# An antibody Fv against a Streptomyces acyl carrier protein

We start with an antibody Fv that sits lightly against its target, an acyl carrier protein from Streptomyces. Every structure and binding outcome we discuss is computed rather than measured.

Target: MSIPPEYLPDSIDQVDPAAVLAMVSEVLGIDVPVDGTFIGHGGDSFNAVVLIFRIHEAWGVEMDLLTVLNSTPNGIIQALNAALAEIQR

Starting design: VH: EVQLVESGGALVQPGRSLRLSCAASGFTFNEDSRHWVRQAPGKGLEWVSGISGLSSRTGYADSVKGRFTISRDNAKNSLYLQVNSLRAEDTALYYCVKTDVGHDYPSRELIVRDYWGQGTLVTVSS VL: DIVMTQFPLSLPVTPGEPASISCRSSQSLSSLAGFSLLDWYLQKPGQSPQLLIYLGSIRASGVPDRFSGSGSGTDFTLKISRVEAEDVGVYYCMQSIGPRTFGQGTRLEIK

A model of the two together, with the target as the first chain:
């Protein structure tokens, strides 16, 4: 039985935290920890737009600009996982 | 630099299947979405299907939904399109497409590049 | 599906003169982040399409600054400040807020 991918429940729709940390670090040009807000790490709205676009390309999820700016990398991970769960419904 | 090479196109009868492939090289990131876009002879561009970089999220044009299946293998830098139950209207040149978004850190400018292969031709004819 | 409508479909231009191509979508293309998910492509004769403008207004790498994109919501414009012979081809707008769709294309020709 071959089921198209869009019909399979995907228990792996939890994002890899290391992938998110690597992406945030690359966008900001520094190694970031899981804490400290995006703005607190020196990110601005330009960096946030780049990250939002890369997240959309990687996971098909659209993040809100203010959410990204004011979130820690952990907060971004949590928001992304929540958004993926909503799309699955 | 970045190269995308499509293969697998052929002349086939209606109702048959093909597997299209796109081999990518010249980059280290597999985070970007990948897409198939087709162009019938003398016609415009039609997006066919897309797949996210790091999740199993896929999308299909209504005209191919249920018949076509997109997949990717990031370890091999390859994108695939299984095209089943082919119809005459599926006759087209099929392009593999990738868009890179980055930025130049010192100048703070977005750097956006797209990459298209040369296409692989699918002809569906009785 | 989001319908993308381009006008004009045919655009003869005198070299050195400006050109303007319009694209209208059946739905707003504004993202939650506030940018427009609208791209412009050029397909030169005998070539694969190439990206010109990204996110409504950002020029892709290597695209001359005589190309500019503007607009928001449902109405978008691609402008060429001075048309050159190398600009001949078919221009497409494309939306990516939903399953991607292209406009019909605008054929730009030197008259």
């Amino acid at each position: 039985m071959s089921i198209p991918p869009e019909y399979l429940p995907d228990s792996i729709d939890q994002v890899d935290p290391a992938a998110v940390l690597a992406m945030v670090s690359e966008v900001l040009g520094i190694d970031v920890p899981v804490d400290g807000t995006f703005i607190g790490h020196g990110g601005d709205s330009f960096n946030a737009v780049v990250l939002i676009f890369r997240i959309h390309e990687a996971w098909g999820v659209e993040m809100d600009l203010l959410t990204v700016l004011n979130s820690t990398p952990n907060g971004i991970i949590q928001a992304l996982n929540a958004a993926l769960a909503e799309i699955q419904r | 630099e970045v190269q995308l090479v499509e293969s697998g196109g052929a002349l086939v009868q209606p109702g048959r299947s093909l597997r299209l492939s796109c081999a990518a090289s010249g980059f280290t990131f597999n985070e970007d979405s990948r897409h198939w876009v087709r162009q019938a002879p003398g016609k415009g561009l039609e997006w066919v299907s897309g797949i996210s970089g790091l999740s199993s999220r896929t999308g299909y044009a209504d005209s191919v939904k249920g018949r076509f299946t997109i997949s990717r293998d990031n370890a091999k830098n390859s994108l695939y399109l299984q095209v089943n139950s082919l119809r005459a209207e599926d006759t087209a040149l099929y392009y593999c497409v990738k868009t890179d978004v980055g930025h130049d850190y010192p100048s703070r400018e977005l750097i956006v590049r797209d990459y298209w292969g040369q296409g692989t031709l699918v002809t569906v004819s009785s | 599906d989001i319908v993308m409508t381009q006008f004009p479909l045919s655009l003869p231009v005198t070299p050195g003169e400006p050109a303007s191509i319009s694209c209208r979508s059946s739905q707003s293309l504004s993202s939650l982040a506030g940018f427009s998910l609208l791209d412009w492509y050029l397909q030169k004769p005998g070539q694969s399409p190439q990206l010109l403008i990204y996110l409504g207004s950002i020029r892709a790498s290597g695209v001359p600054d005589r190309f500019s994109g503007s607009g928001s919501g449902t109405d978008f414009t691609l402008k060429i400040s001075r048309v050159e012979a190398e600009d001949v081809g078919v221009y497409y707008c494309m939306q990516s807020i939903g399953p991607r769709t292209f406009g019909q294309g605008t054929r730009l020709e030197i008259k």

H: and L: mark the binder's heavy and light chains, numbered sequentially along each chain, and target residues have no prefix. The starting interface amounts to L:Leu55, in CDR-L2, resting on the target's Phe53.

## H:S33N + H:L54N

Our first trial puts asparagine at H:Ser33 in CDR-H1 and H:Leu54 in CDR-H2, neither of which touches the target consistently. The pair is a predicted loss for binding. The variant finds no reliable pose, so the contacts cannot tell us why.

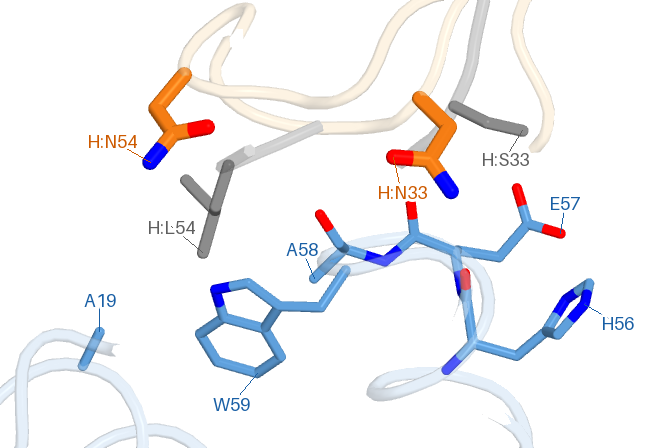
H:S33N and H:L54N are laid onto the earlier pose near Glu57, Ala58 and Trp59, with old side chains gray, new ones orange and target residues blue. Here and below, any dashes link polar atoms that lie close in one sampled model; the discussion ignores those that don't recur across predictions.

## H:E31Y + L:S31K

Now we change H:Glu31 in CDR-H1 and L:Ser31 in CDR-L1, both without a stable contact. With these mutations, the binder is predicted to outbind the starting design by a wide margin, and we carry both forward.

The pose shifts. H:Tyr31 lies against Met23 and forms a backbone hydrogen bond with Ala58, while L:Lys31 meets Glu62. In CDR-H3, H:His103 and H:Leu110 reach Val50, and H:Tyr105 hydrogen-bonds to the Val27 backbone. An aromatic ring plausibly suits methionine, and lysine complements glutamate, but we cannot divide the credit.

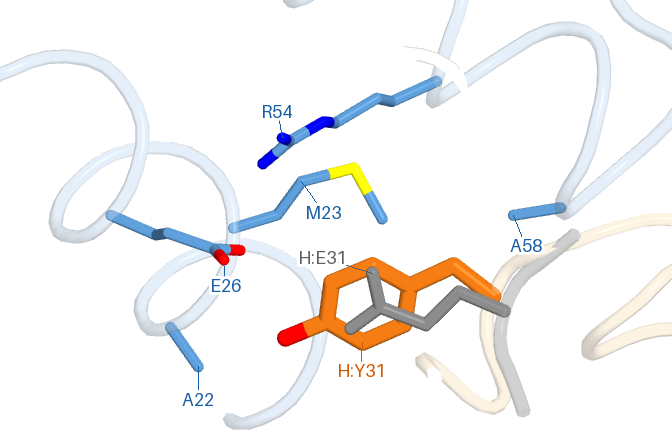
H:E31Y is shown with Met23, Glu26, Arg54 and Ala58.

## H:S52I + H:S55T

Both these CDR-H2 serines lie against Trp59, and H:Ser55 also pairs its backbone with Ala58. The variant may well bind far less tightly than the best design so far. No dependable pose emerges. Both replacements branch close to the backbone, and together they may crowd this loop.

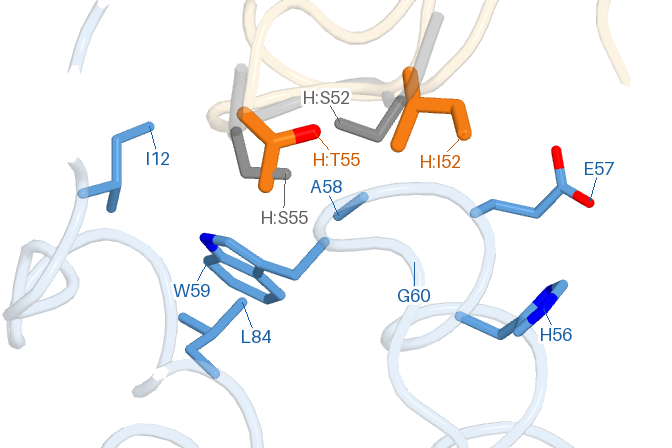
H:S52I and H:S55T are shown with Ala58, Trp59 and Gly60.

## H:S33R + H:G53Q

H:Ser33 now holds Glu57 through backbone and side-chain hydrogen bonds, while H:Gly53 bonds backbone to backbone with Glu57 and Ala58. These mutations severely compromise predicted affinity, and the docking becomes uncertain. Arginine beside a glutamate sounds attractive, but such close backbone contact probably leaves little room for long side chains.

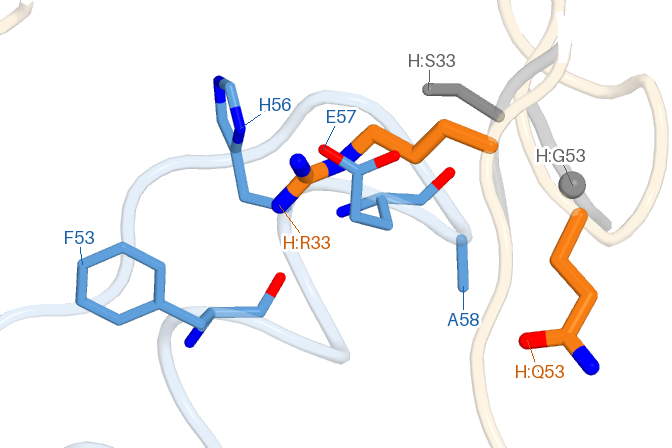
H:S33R and H:G53Q are laid onto the earlier pose beside Glu57 and Ala58.

## H:G53N + L:F35I

Here we pair asparagine at H:Gly53 with isoleucine at L:Phe35, a CDR-L1 residue touching Val49 and Phe53. The combination is a large predicted loss for binding, with no settled pose. Adding a side chain at the glycine could obstruct its backbone bonds, and isoleucine may cover the hydrophobic patch less well than a ring.

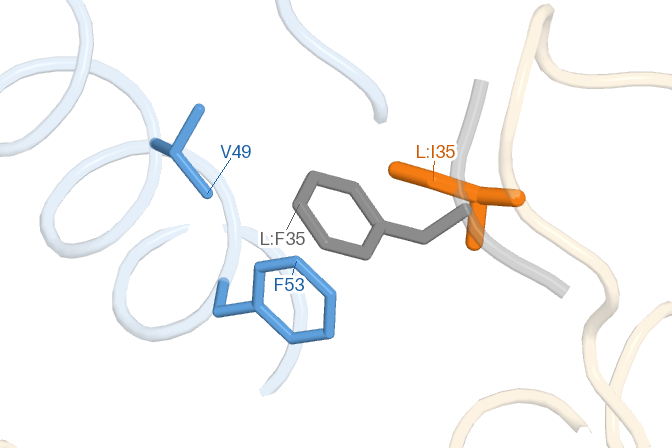
L:F35I is laid onto the earlier pose beside Val49 and Phe53.

## H:F29Y + H:L54R

H:Phe29 in CDR-H1 leans on Glu26. H:Leu54 touches Ala58 and Trp59 and bonds to the Ala58 backbone. With both replaced, the binder appears in the prediction to underperform the best design so far.

H:Arg54 keeps the leucine's contacts, but H:Tyr29 only grazes Met23 and Arg54. The pose moves, and although CDR-H2 gains hydrogen bonds, H:Tyr31 loses Met23 and Ala58, and H:Leu110 loses Val50. That lost packing may outweigh the new bonds.

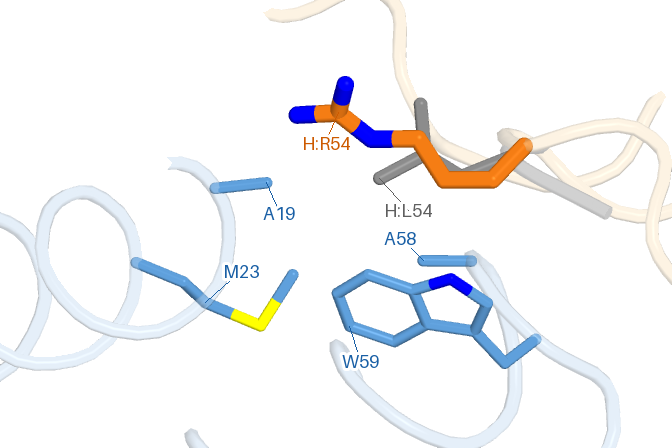
H:L54R is shown with Ala19, Met23, Ala58 and Trp59.

## H:F29V + H:S33A

This trial shrinks H:Phe29, on Glu26, and removes the hydroxyl of H:Ser33, on Glu57. We expect this variant to bind much less tightly than the best design so far.

H:Val29 makes no lasting contact. H:Ala33 retains the backbone bonds but cannot make the side-chain one. Despite small gains elsewhere, the salt bridge from L:Arg100 to Glu57 also disappears, as do contacts with His56 and Val27. A weakened polar network around Glu57 is one likely contributor.

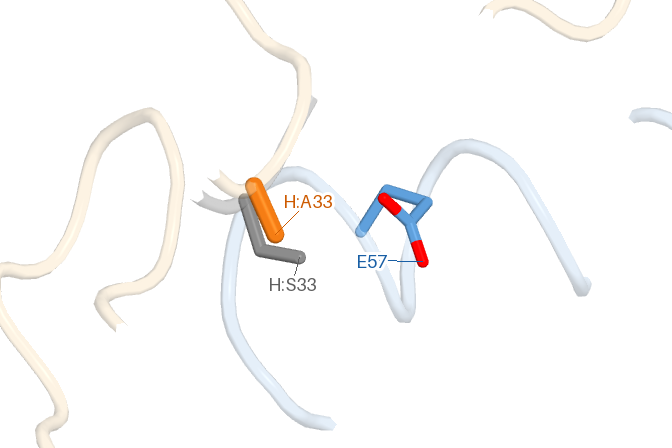
H:S33A is shown beside Glu57.

## H:S55Y + L:L32I

H:Ser55 sits against Ala58 and Trp59. L:Leu32, in CDR-L1, nestles among Ile52, Phe53, His56 and Glu62, and its backbone hydrogen-bonds to Glu62. The mutations sharply reduce computed affinity and leave no convincing pose. Tyrosine may be too bulky, and even isoleucine, leucine's isomer, could fit poorly because it branches differently.

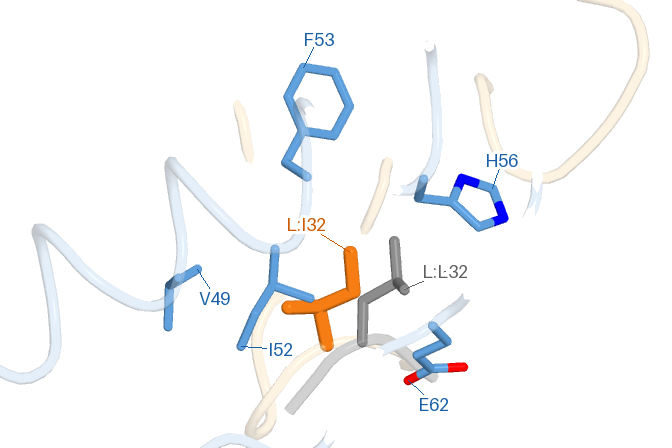
L:L32I is shown with Ile52, Phe53, His56 and Glu62.

## H:T99V + H:Y105S

We turn to CDR-H3, where H:Thr99 brushes Glu57 and H:Tyr105 hydrogen-bonds to the Val27 backbone. This pair is a heavy predicted loss for binding, and the Fv has no reliable placement. Serine probably cannot reach as far as tyrosine, while valine removes a hydroxyl near an acidic group.

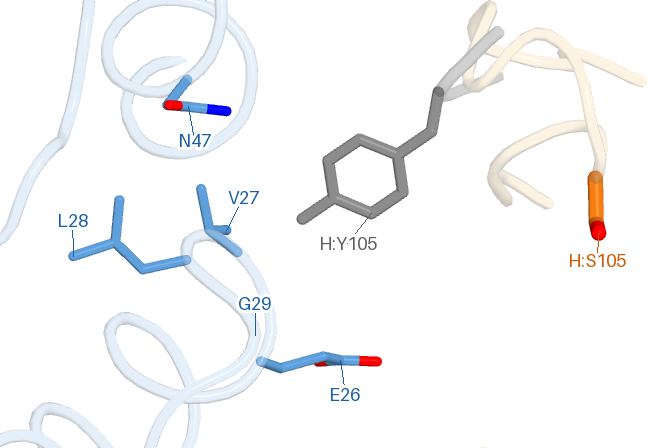
H:Y105S is laid onto the earlier pose near Glu26, Val27 and Leu28.

## H:S52V + L:L32D

Next come valine for H:Ser52, against Trp59, and aspartate for L:Leu32, among Ile52, Phe53, His56 and Glu62. The modelled binder falls far short of the best design so far and finds no clear pose. Aspartate would bring negative charge into a partly hydrophobic site beside Glu62, and valine gives up the serine's hydroxyl.

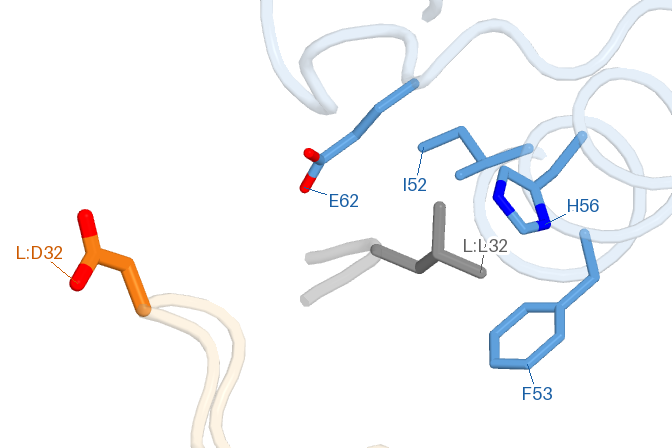
L:L32D is laid onto the earlier pose among Ile52, Phe53, His56 and Glu62.

## H:L54V + H:S56V

In CDR-H2, H:Leu54 contacts Ala58 and Trp59, while H:Ser56 just reaches Asp13. With valine at both, the variant is expected to bind far more weakly than the best design so far. Its position on the target is unresolved. Two branched residues may strain the loop, and valine cannot offer aspartate a side-chain hydrogen bond.

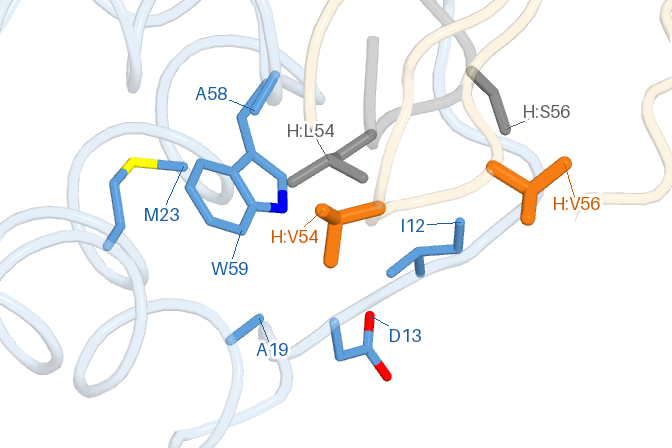
H:L54V and H:S56V are shown with Asp13, Ala58 and Trp59.

## H:S52T + H:R57N

H:Ser52 rests on Trp59, and H:Arg57, further along CDR-H2, touches Ile87 and hydrogen-bonds to the Gly60 backbone. These mutations boost predicted affinity, so we keep both.

H:Thr52 stays on Trp59, while H:Asn57 and H:Ser55 now hydrogen-bond to that residue's backbone, and H:Ser56 bonds with Asp13. The shorter asparagine may let the loop settle closer. Threonine branches like valine and isoleucine but keeps a hydroxyl, which could matter, though each came with a different partner mutation.

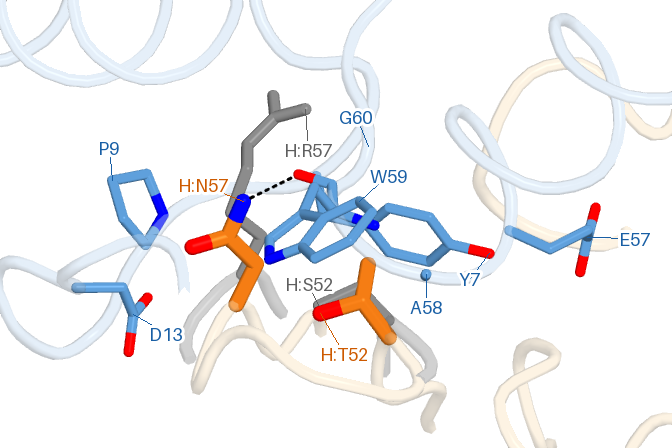
H:S52T and H:R57N are shown with Asp13, Trp59 and Gly60.

## H:L54F + L:L32G

We enlarge H:Leu54, on Ala58 and Trp59, and strip the side chain from L:Leu32, beside Ile52, Phe53, His56 and Glu62. The result is a major predicted loss for binding.

H:Phe54 preserves the leucine's contacts, but L:Gly32 holds nothing steadily. The pose shifts, and H:Ser55 lets go of Ala58 and Trp59, although H:Ser56 gains a bond to Trp59. Emptying the light-chain leucine's site looks costly, but the phenylalanine may contribute too.

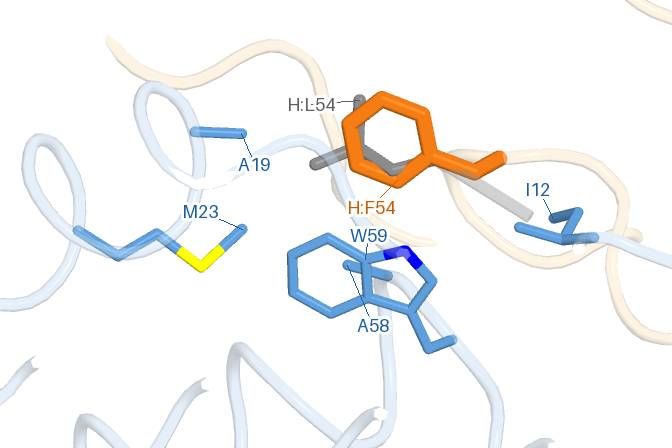
H:L54F is shown with Met23, Ala58 and Trp59.

## H:D32S + H:S33P

In CDR-H1, H:Asp32 skims Glu57 and H:Ser33 hydrogen-bonds to it. With these mutations, the binder is predicted to underperform the best design so far.

H:Ser32 has no consistent contact, and H:Pro33 touches Glu57 without hydrogen bonding. Proline has neither a backbone NH nor a hydroxyl, which probably explains part of the decline. New contacts form with Arg54, Ala58 and Val27, but H:Leu110 loses Phe53, and L:Leu32 loses His56 and its bond to Glu62.

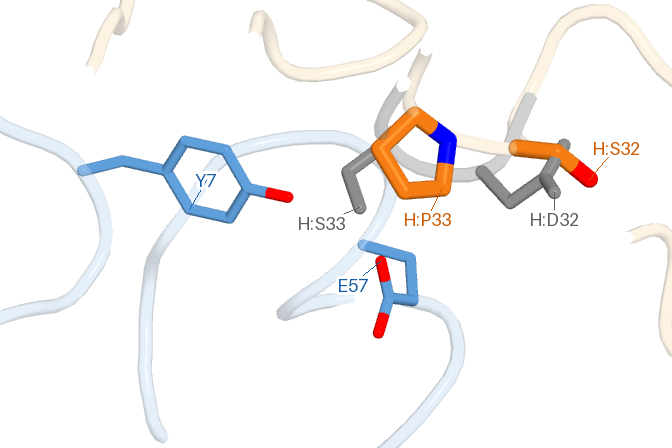
H:D32S and H:S33P are shown with Tyr7 and Glu57.

## H:G53I + H:N57E

H:Gly53 pairs with the backbone of Glu57 and Ala58, and H:Asn57 bonds to that of Trp59. This variant is likely, by prediction, to bind much less tightly than the best design so far. Like the other variants that replace this glycine, it has no trustworthy pose, suggesting that a side chain does not fit there. Glutamate also adds negative charge against an acidic target.

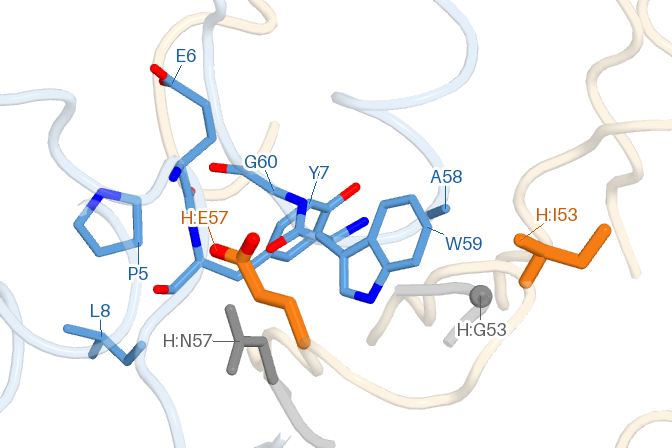
H:G53I and H:N57E are laid onto the earlier pose near Ala58, Trp59 and Gly60.

## H:S55L + H:L110Y

H:Ser55 contacts Asp13, Ala58 and Trp59, while H:Leu110 in CDR-H3 covers Val49, Val50 and Phe53. The mutations greatly compromise predicted affinity, and no firm pose remains. Leucine, like threonine and tyrosine before it, may be too large for the serine's place, and H:Tyr110 could overfill its hydrophobic patch.

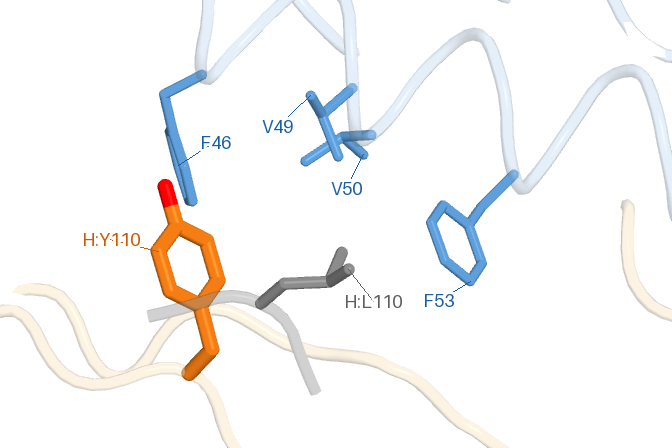
H:L110Y is laid onto the earlier pose beside Phe46, Val49, Val50 and Phe53.

## H:Y31F + H:H103Y

By now H:Tyr31 only brushes Glu57 and Ala58, while H:His103 in CDR-H3 lies on Phe46 and Val50. This pair is a predicted gain for binding, and we keep it.

H:Phe31 remains peripheral. H:Tyr103 retains Phe46 and Val50 and also reaches Glu26, hydrogen-bonding to its side chain and backbone. That longer reach seems the likelier explanation, although neither mutation is tested alone. The improvement comes even though H:Ser55 and H:Asn57 lose their bonds to the Trp59 backbone and L:Lys31 loses its salt bridge with Glu62.

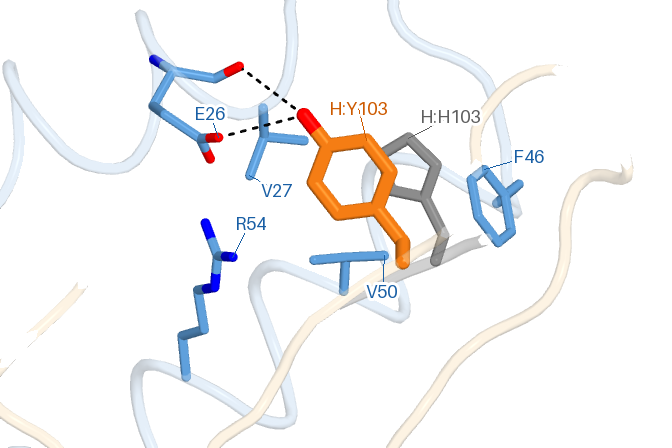
H:H103Y is shown with Glu26, Phe46 and Val50.

## What the target wants

Our best design overall carries H:E31F + H:S52T + H:R57N + H:H103Y + L:S31K. It has a confidently modelled interface and is predicted to bind far better than the starting design.

Final design: VH: EVQLVESGGALVQPGRSLRLSCAASGFTFNFDSRHWVRQAPGKGLEWVSGITGLSSNTGYADSVKGRFTISRDNAKNSLYLQVNSLRAEDTALYYCVKTDVGYDYPSRELIVRDYWGQGTLVTVSS VL: DIVMTQFPLSLPVTPGEPASISCRSSQSLSKLAGFSLLDWYLQKPGQSPQLLIYLGSIRASGVPDRFSGSGSGTDFTLKISRVEAEDVGVYYCMQSIGPRTFGQGTRLEIK

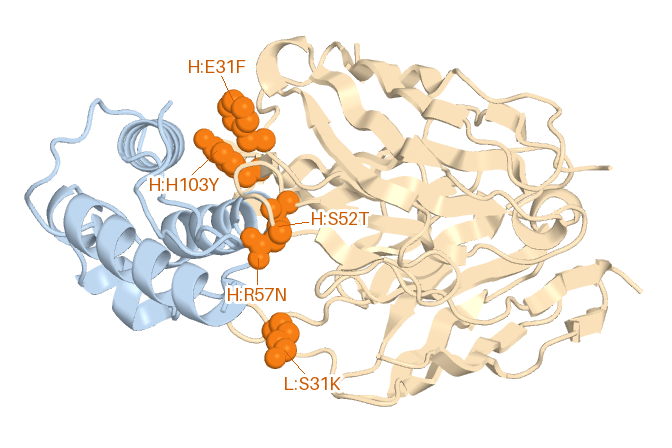
The whole final complex has the target in pale blue, the binder in pale orange and the side chains that differ from the start as orange spheres.

The predictions favor hydrophobic cover for the helical face bearing Phe46, Val49, Val50 and Phe53. L:Leu32, L:Phe35, L:Leu37, L:Leu55, H:Val101, H:Leu110 and H:Val112 gather around Phe53. At the edges, H:Phe29 rests on Met23 and Arg54, and H:Tyr103 combines a ring for packing with a hydroxyl within reach of Glu26.

Along Glu57, Ala58 and Trp59, they favor close backbone pairing, with glycine at H:53, small hydroxyl-bearing residues at H:33, H:52 and H:55, and leucine at H:54. Polar partners complete the interface: H:Ser33, H:Thr99 and L:Arg100 for Glu57, H:Ser56 for Asp13, H:Asn57 for Gln88, and H:Arg108 for Asp44.

Because every trial changes a pair of residues, these preferences remain inferences. With that caution, the predictions argue against adding bulk at H:53 or H:55, removing the hydrogen-bonding groups at H:33, or changing the shape or charge of L:Leu32.